# A nanobody against 5-formyltetrahydrofolate cyclo-ligase

The starting design is a nanobody that reaches its long CDR3 loop into a pocket of 5-formyltetrahydrofolate cyclo-ligase from Prevotellamassilia, while CDR1 and CDR2 rest along the rim. Every structure and binding effect described here is computed, not measured. Residues are numbered sequentially along each chain, without an antibody numbering scheme.

Target: MFNSKSSLRTAVKQRLRSMSPAARREESEVLWRRLIAHPAFRVATHVMLFHGLPDEPQTSEWLERILPFGKKVWLPVVVGDEIEVRRYDGPQSLREGAFGILEPAGEPLEDLSLLELIVVPGVAFDAEGHRLGRGRGYYDRFLSRLPDASVPTLGCCFACQLLPAVPVEPFDRPVSEVISPC

Starting design: QVQLQESGGGLVQAGGSLRLSCAASEHTDNIDIMGWFRQAPGKEREFVAAINVTSGNTYYADSVKGRFTISRDNAKRTQYLQMSSLKPEDTAVYYCAASENASLFSRGQPNLYWGQGTQVTVSS

Folding the sequences together gives this model.
Amino acid sequence: MFNSKSSLRTAVKQRLRSMSPAARREESEVLWRRLIAHPAFRVATHVMLFHGLPDEPQTSEWLERILPFGKKVWLPVVVGDEIEVRRYDGPQSLREGAFGILEPAGEPLEDLSLLELIVVPGVAFDAEGHRLGRGRGYYDRFLSRLPDASVPTLGCCFACQLLPAVPVEPFDRPVSEVISPC
Amino acid sequence: QVQLQESGGGLVQAGGSLRLSCAASEHTDNIDIMGWFRQAPGKEREFVAAINVTSGNTYYADSVKGRFTISRDNAKRTQYLQMSSLKPEDTAVYYCAASENASLFSRGQPNLYWGQGTQVTVSS
């Protein structure tokens, strides 16, 4: 293999393609239950989520369910080459973006030190917290820029995205823990 | 870099149908969403339709819902836009597009790869 990360992304995407819509919903519900039961979630006020594509954990429904917990929710958006985060206060905080996909349109977060928990997507994860991203390093750069490197980061994935080992390069940033349906 | 090659454009009467095709030159593991945009003379390029390469989920601009259908043949790395009930306002250059890292949003233009465009002209 000339590019083992590329081959792994292809293999995992084929697994994701094989998941039924019902399986995606079922595993996303298990992931939600594991998230809200997690000690880091229970103590956090400022929580960064993501807005999942159909082939990612289905976090869109979580956005409506998380607000009654009294959480201040933040969602990522790419500006230039970097992730910025925007406040989510309900459906009006989203707008249609380039491909008709909803994107965050809320107030920007000026002080990243306020983030107390970050839920992170990826193509694949392993049990040690290594993450295989989609290839542009956005989350790796974002996590390296956090003022407090000890902020809990939870990788969030379907069962088929767990690998025995994810290749690691020097600039890759692992997550603190991976939550999966299993 | 992925290269996109469109085909299938042409002249059609209002109420007619046309099918556009877009083939990718090679597989790339970074592409999450493929779709179509269009640009009429003197107007900005606008979104038409998109498909998630992995899940098969589709997205449509309101102006084309119910009339256009996007689909994909993963084995051929080819996507199709079936256009039905065409109207003169659908006249435009149609561009195939592919997006990397679509789970991350961009307020400007995302990292898109573009085809060269194919003209669709709908006459009254």
């Amino acid at each position: 293999m000339f590019n083992s990360k590329s081959s792994l992304r292809t293999a995992v995407k084929q697994r994701l393609r094989s998941m039924s819509p019902a399986a995606r919903r079922e595993e996303s519900e298990v992931l939600w239950r594991r998230l809200i039961a997690h000690p880091a979630f229970r103590v956090a006020t400022h929580v960064m989520l993501f807005h999942g594509l159909p082939d990612e954990p289905q976090t869109s429904e979580w956005l409506e369910r998380i607000l009654p917990f009294g959480k201040k929710v933040w969602l990522p958006v790419v500006v230039g080459d970097e992730i910025e985060v925007r406040r989510y206060d309900g459906p009006q905080s989203l707008r249609e973006g380039a491909f008709g996909i909803l994107e965050p349109a809320g107030e920007p977060l000026e002080d990243l030190s306020l983030l107390e928990l970050i839920v992170v997507p990826g193509v694949a994860f392993d049990a040690e917290g290594h993450r295989l991203g989609r290839g542009r390093g956005y989350y790796d750069r974002f996590l390296s820029r956090l003022p407090d490197a000890s902020v809990p980061t939870l990788g969030c994935c379907f069962a088929c995205q767990l690998l025995p080992a994810v290749p690691v390069e020097p600039f890759d940033r692992p997550v603190s823990e991976v939550i999966s349906p299993c | 870099q992925v290269q996109l090659q469109e085909s299938g454009g042409g002249l059609v009467q209002a109420g007619g149908s046309l099918r556009l095709s877009c083939a990718a030159s090679e597989h790339t593991d970074n592409i999450d969403i493929m779709g179509w945009f269009r640009q009429a003379p003197g107007k900005e390029r606008e979104f038409v339709a998109a498909i998630n390469v992995t899940s098969g989920n589709t997205y449509y601009a309101d102006s084309v819902k119910g009339r256009f259908t996007i689909s994909r043949d993963n084995a051929k790395r080819t996507q199709y836009l079936q256009m039905s009930s065409l109207k003169p306002e659908d006249t435009a250059v149609y561009y195939c597009a592919a997006s990397e890292n679509a789970s991350l949003f961009s307020r400007g233009q995302p990292n898109l790869y573009w085809g060269q465009g194919t003209q669709v002209t709908v006459s009254s």

The target's F99 lies against the binder's I33, F37, F47, A50 and several CDR3 residues. Binder L104 and F105 sit near the target strand carrying V78, and binder D29, D32 and E100 pair with basic target residues. This design is the first running best, and all replacements are in the binder.

## CDR1 and the middle of CDR3

What happens with D32Y + N101G + R107E? The design ranks lower, and its pose is uncertain. Binder D32 had formed salt bridges with target K13 and R134, and binder N101 had leaned on target R134 and Y138. Glutamate at 107 might ease repulsion from target R86 and R95, but losing the other contacts may cost more.

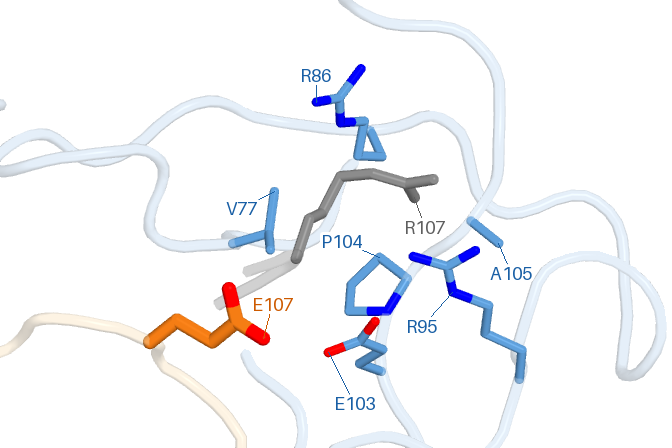
R107E, laid onto the earlier pose near target R86 and R95, with the old side chain gray, the new one orange and target residues blue. Throughout, dashed lines are the polar contacts of just the one model drawn; the text counts only contacts that most of the models share.

How does S103R fare alone? It is predicted to be tolerated, with no real change in rank, and is not kept. Serine's hydrogen bond to target E56 becomes a salt bridge, and arginine also reaches the backbone of target H51. Its charge lies close to target R134, however, which may cancel the gain.

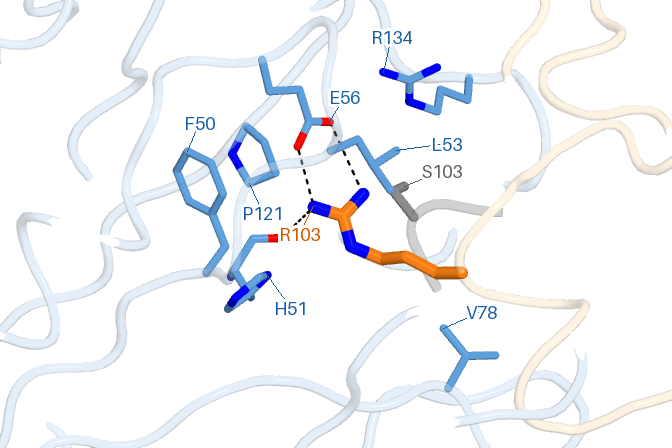
S103R near target H51, E56 and R134, with the old binder laid onto the new pose.

What about N52E + L104D? This is a poorer predicted binder, with no dependable pose. In CDR2, N52 had hydrogen-bonded to target D55, which a glutamate would tend to repel. Binder L104 had nestled among target P76, V78, I83, Y138 and Y139, a largely nonpolar setting that probably disfavors aspartate.

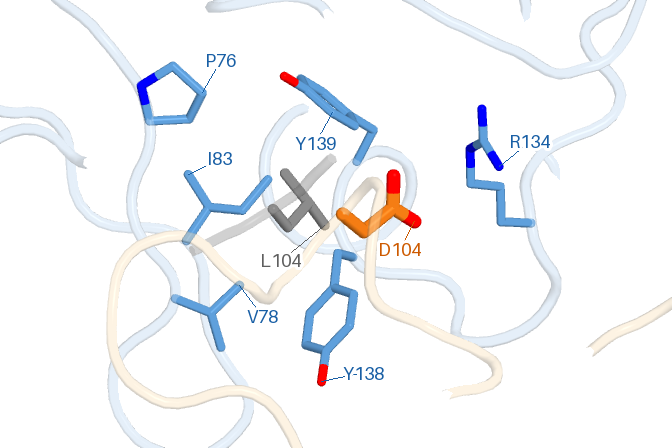
L104D, laid onto the earlier pose among target P76, V78, I83, Y138 and Y139.

Where does N30R + I31T + D32S land? It ranks lower, and its placement is unclear. Binder N30 and I31 had only grazed the target. Serine gives up the salt bridges of binder D32, while arginine adds positive charge near target R9, K13 and R134, so a charge mismatch is plausible.

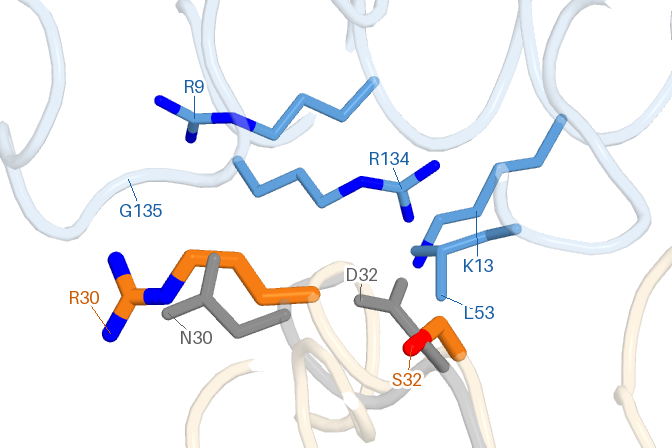
N30R and D32S beside target R9, K13 and R134.

## CDR2 and the tip of CDR3

What does T54I + A102G + L104V do? The modelled interaction gets stronger, making this the running best. In CDR2, isoleucine keeps threonine's contacts with target K13, L16, R17 and D55, and may better suit their hydrocarbon portions. Binder position 102 stays peripheral, while V104 leaves leucine's pocket for target F99. CDR3 appears to resettle, but no single replacement can claim the credit.

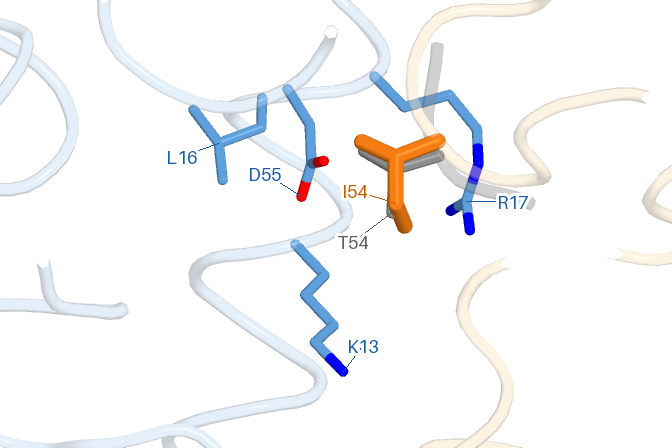
T54I against target K13, L16, R17 and D55.

How do D32E + F105L compare? They are predicted to be severely damaging, and no reliable pose emerges. Binder F105 had touched target L53 and I101 and hydrogen-bonded, backbone to backbone, with target V78. Glutamate preserves the charge at binder position 32, but its extra length might misalign the salt bridges. Either replacement could be responsible.

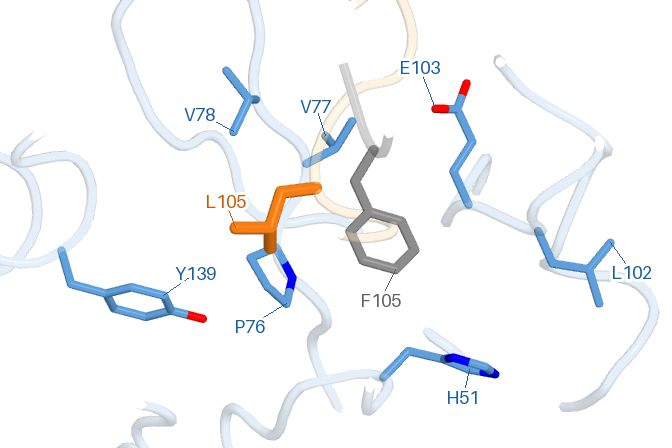
F105L near target H51, V78 and E103.

And N52E + S55T + R107L? The design is predicted to bind more weakly, though its pose is unresolved. An acid again replaces the binder's partner for target D55, and binder S55, which lay against target P54, gains a methyl group. Leucine removes the charge near target R86 and R95, but may disturb binder R107's contacts with target V78 and V79.

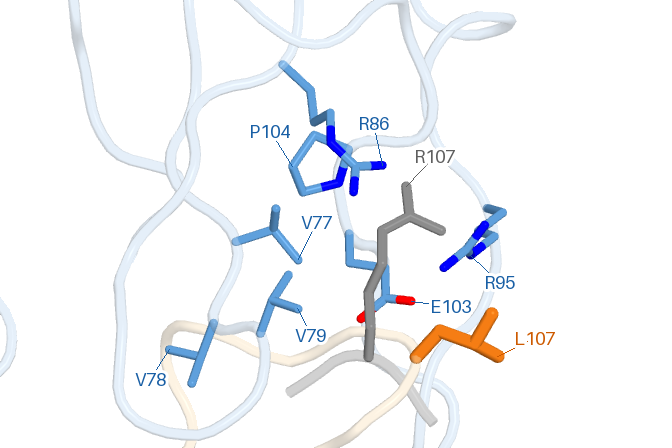
R107L near target V78, V79, R86 and R95.

What comes of S55V + F105L? This better predicted binder becomes the running best. Where serine touched only target P54, valine also covers target R24 and D55. Binder L105 gives up target L53 and I101 but settles against target V78, keeping the backbone bond. Leucine can therefore be accommodated here, which casts suspicion on D32E in the earlier pairing.

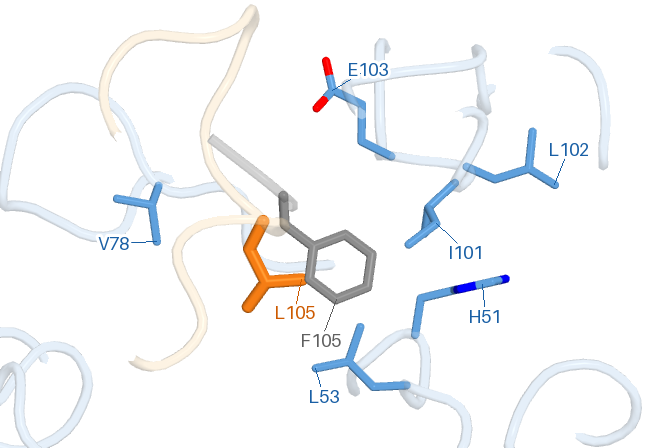
F105L among target L53, V78 and I101.

What if the next design carries N52L + L105F + G108N? It ranks lower. Binder L52 still touches target P54 but cannot hydrogen-bond to target D55. The restored phenylalanine contacts target H51, L53, I101 and E103 while losing the backbone bond to target V78, and binder N108 finds no lasting partner. The missing hydrogen bonds are plausible causes.

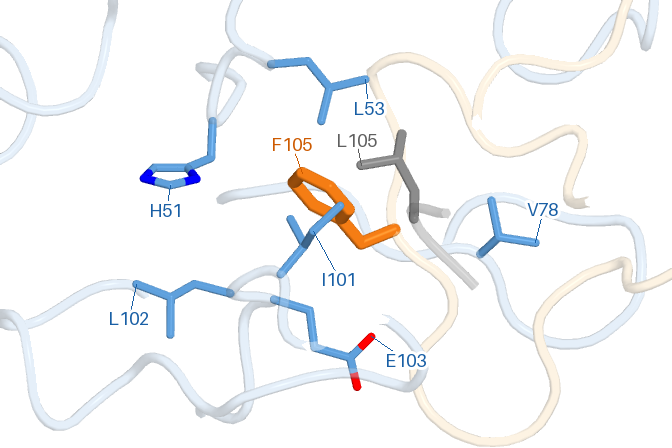
L105F among target H51, L53, V78, I101 and E103.

How does I54D + N101T turn out? The modelled interaction gets much weaker, and the binder cannot be placed with confidence. Binder I54 had rested against target K13 and D55, so aspartate trades nonpolar surface for a charge beside another acid. Binder N101's contact with target R136 may suffer too.

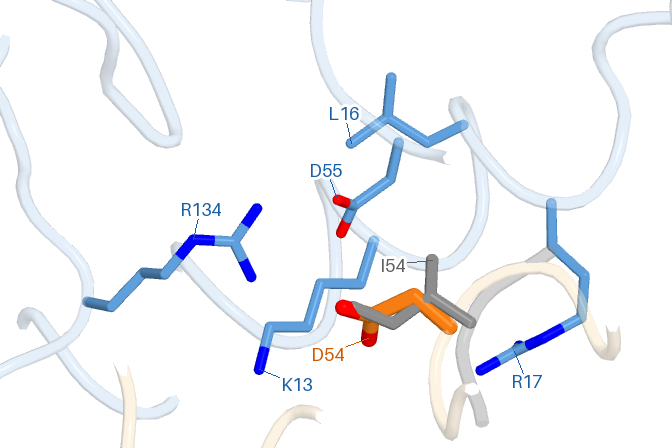
I54D near target K13, R17 and D55.

## CDR3 around target F99 and R136

What is the effect of S103R + N111I + L112D? The combination is predicted to be advantageous and becomes the running best. Binder S103 had no stable partner by this point, whereas arginine pairs with target E56 and touches target V78. Binder I111, replacing a barely engaged asparagine, meets target F99. Binder D112 leaves that ring to form a salt bridge with target R136. Positions 111 and 112 thus seem to divide the nonpolar and charged work, although their contributions are not isolated.

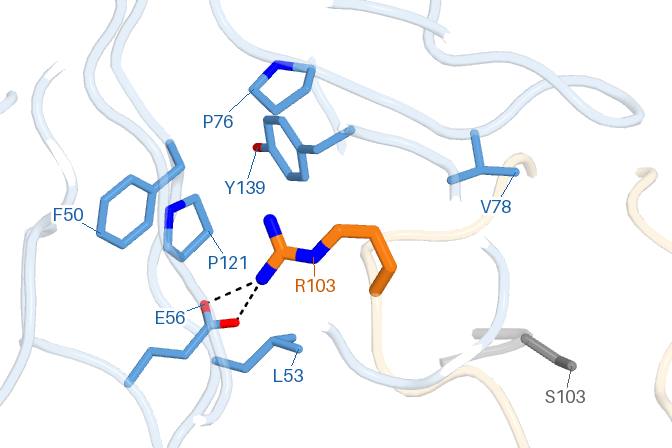
S103R near target L53, E56 and V78, with the old binder laid onto the new pose.

What does S99D do by itself? The design is predicted to bind more tightly and takes over as the running best. Both serine and aspartate contact target F99, so the local contacts do not explain the gain. Meanwhile, binder R103 moves away from target E56 and R134 to hydrogen-bond with target Y138, near target R136. The aspartate may act indirectly, by reshaping the loop.

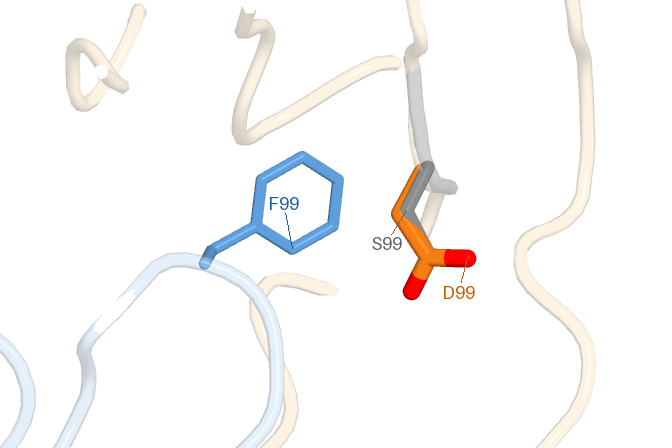
S99D beside target F99.

How about N52L + G102F? This is a poorer predicted binder. Phenylalanine adds contacts with target L53, F99 and I101 where glycine made almost none. But binder position 52 again loses its hydrogen bond to target D55, and binder I33 loses touch with target I101. The ring may crowd its neighbors, or the lost bond may outweigh the new packing.

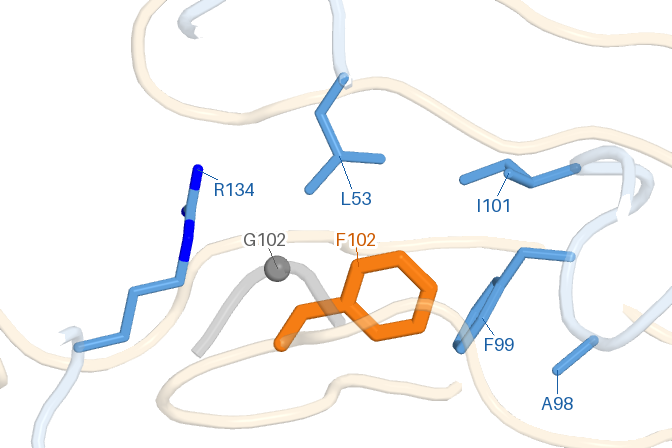
G102F among target L53, F99 and I101.

What follows from D99W + I111A? The design ranks far lower. Tryptophan still contacts target F99, but alanine no longer reaches it. Binder I33, F47 and N52 also lose contacts with target I101, G100 and P54, respectively. Added bulk on one side of target F99 and a gap on another may unsettle the surrounding interface.

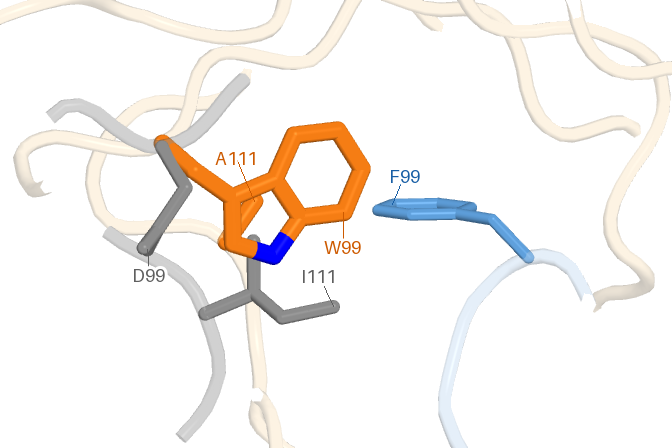
D99W and I111A around target F99.

What does R103G change? It is predicted to be damaging. Glycine loses arginine's hydrogen bond and packing with target Y138, and binder V104 and S106 lose their backbone bonds to target V78. Arginine made little difference in the starting design, but in this altered loop it appears to hold its neighbors in place.

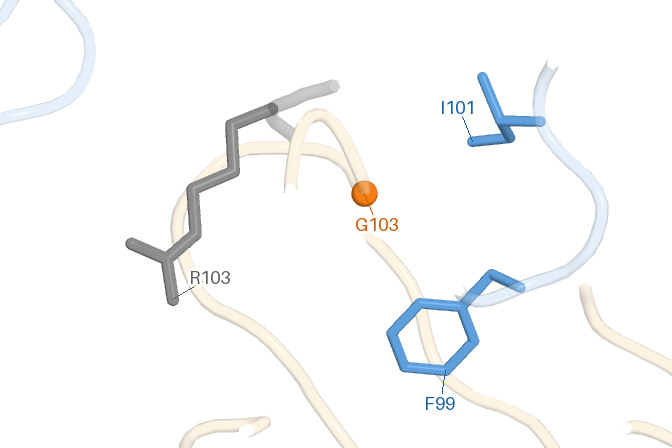
R103G near target F99 and I101, with the old binder laid onto the new pose.

## What this target wants

The best design overall carries T54I + S55V + S99D + A102G + S103R + L104V + F105L + N111I + L112D. It ranks far higher than the start, and its interface is predicted with confidence.

Final design: QVQLQESGGGLVQAGGSLRLSCAASEHTDNIDIMGWFRQAPGKEREFVAAINVIVGNTYYADSVKGRFTISRDNAKRTQYLQMSSLKPEDTAVYYCAADENGRVLSRGQPIDYWGQGTQVTVSS

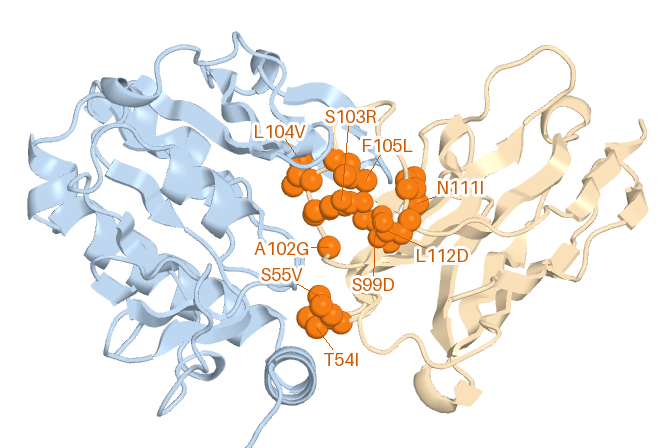
The final complex, with the target pale blue, the binder pale orange and side chains that differ from the start as orange spheres.

The predictions favor a mostly nonpolar cradle for target F99, built from binder I33, F37, F47, A50, A97 and I111. They also favor branched nonpolar side chains at binder positions 54 and 55, and valine and leucine at 104 and 105, where CDR3 runs along target V78.

Around this core, the favored binder has D32 facing target K13 and R134, E100 and D112 facing target R136, and N52 bonding to target D55. Every design replacing D32 or N52 ranks lower, though neither is changed alone. The clearest single-residue evidence supports binder D99 and, in the final loop, R103.

The predictions argue against acids at binder positions 52, 54 and 104, large rings at 99 and 102, and trimming the side chains at 103 and 111. Most of these warnings come from combined replacements, so they are best read in the context of the whole loop.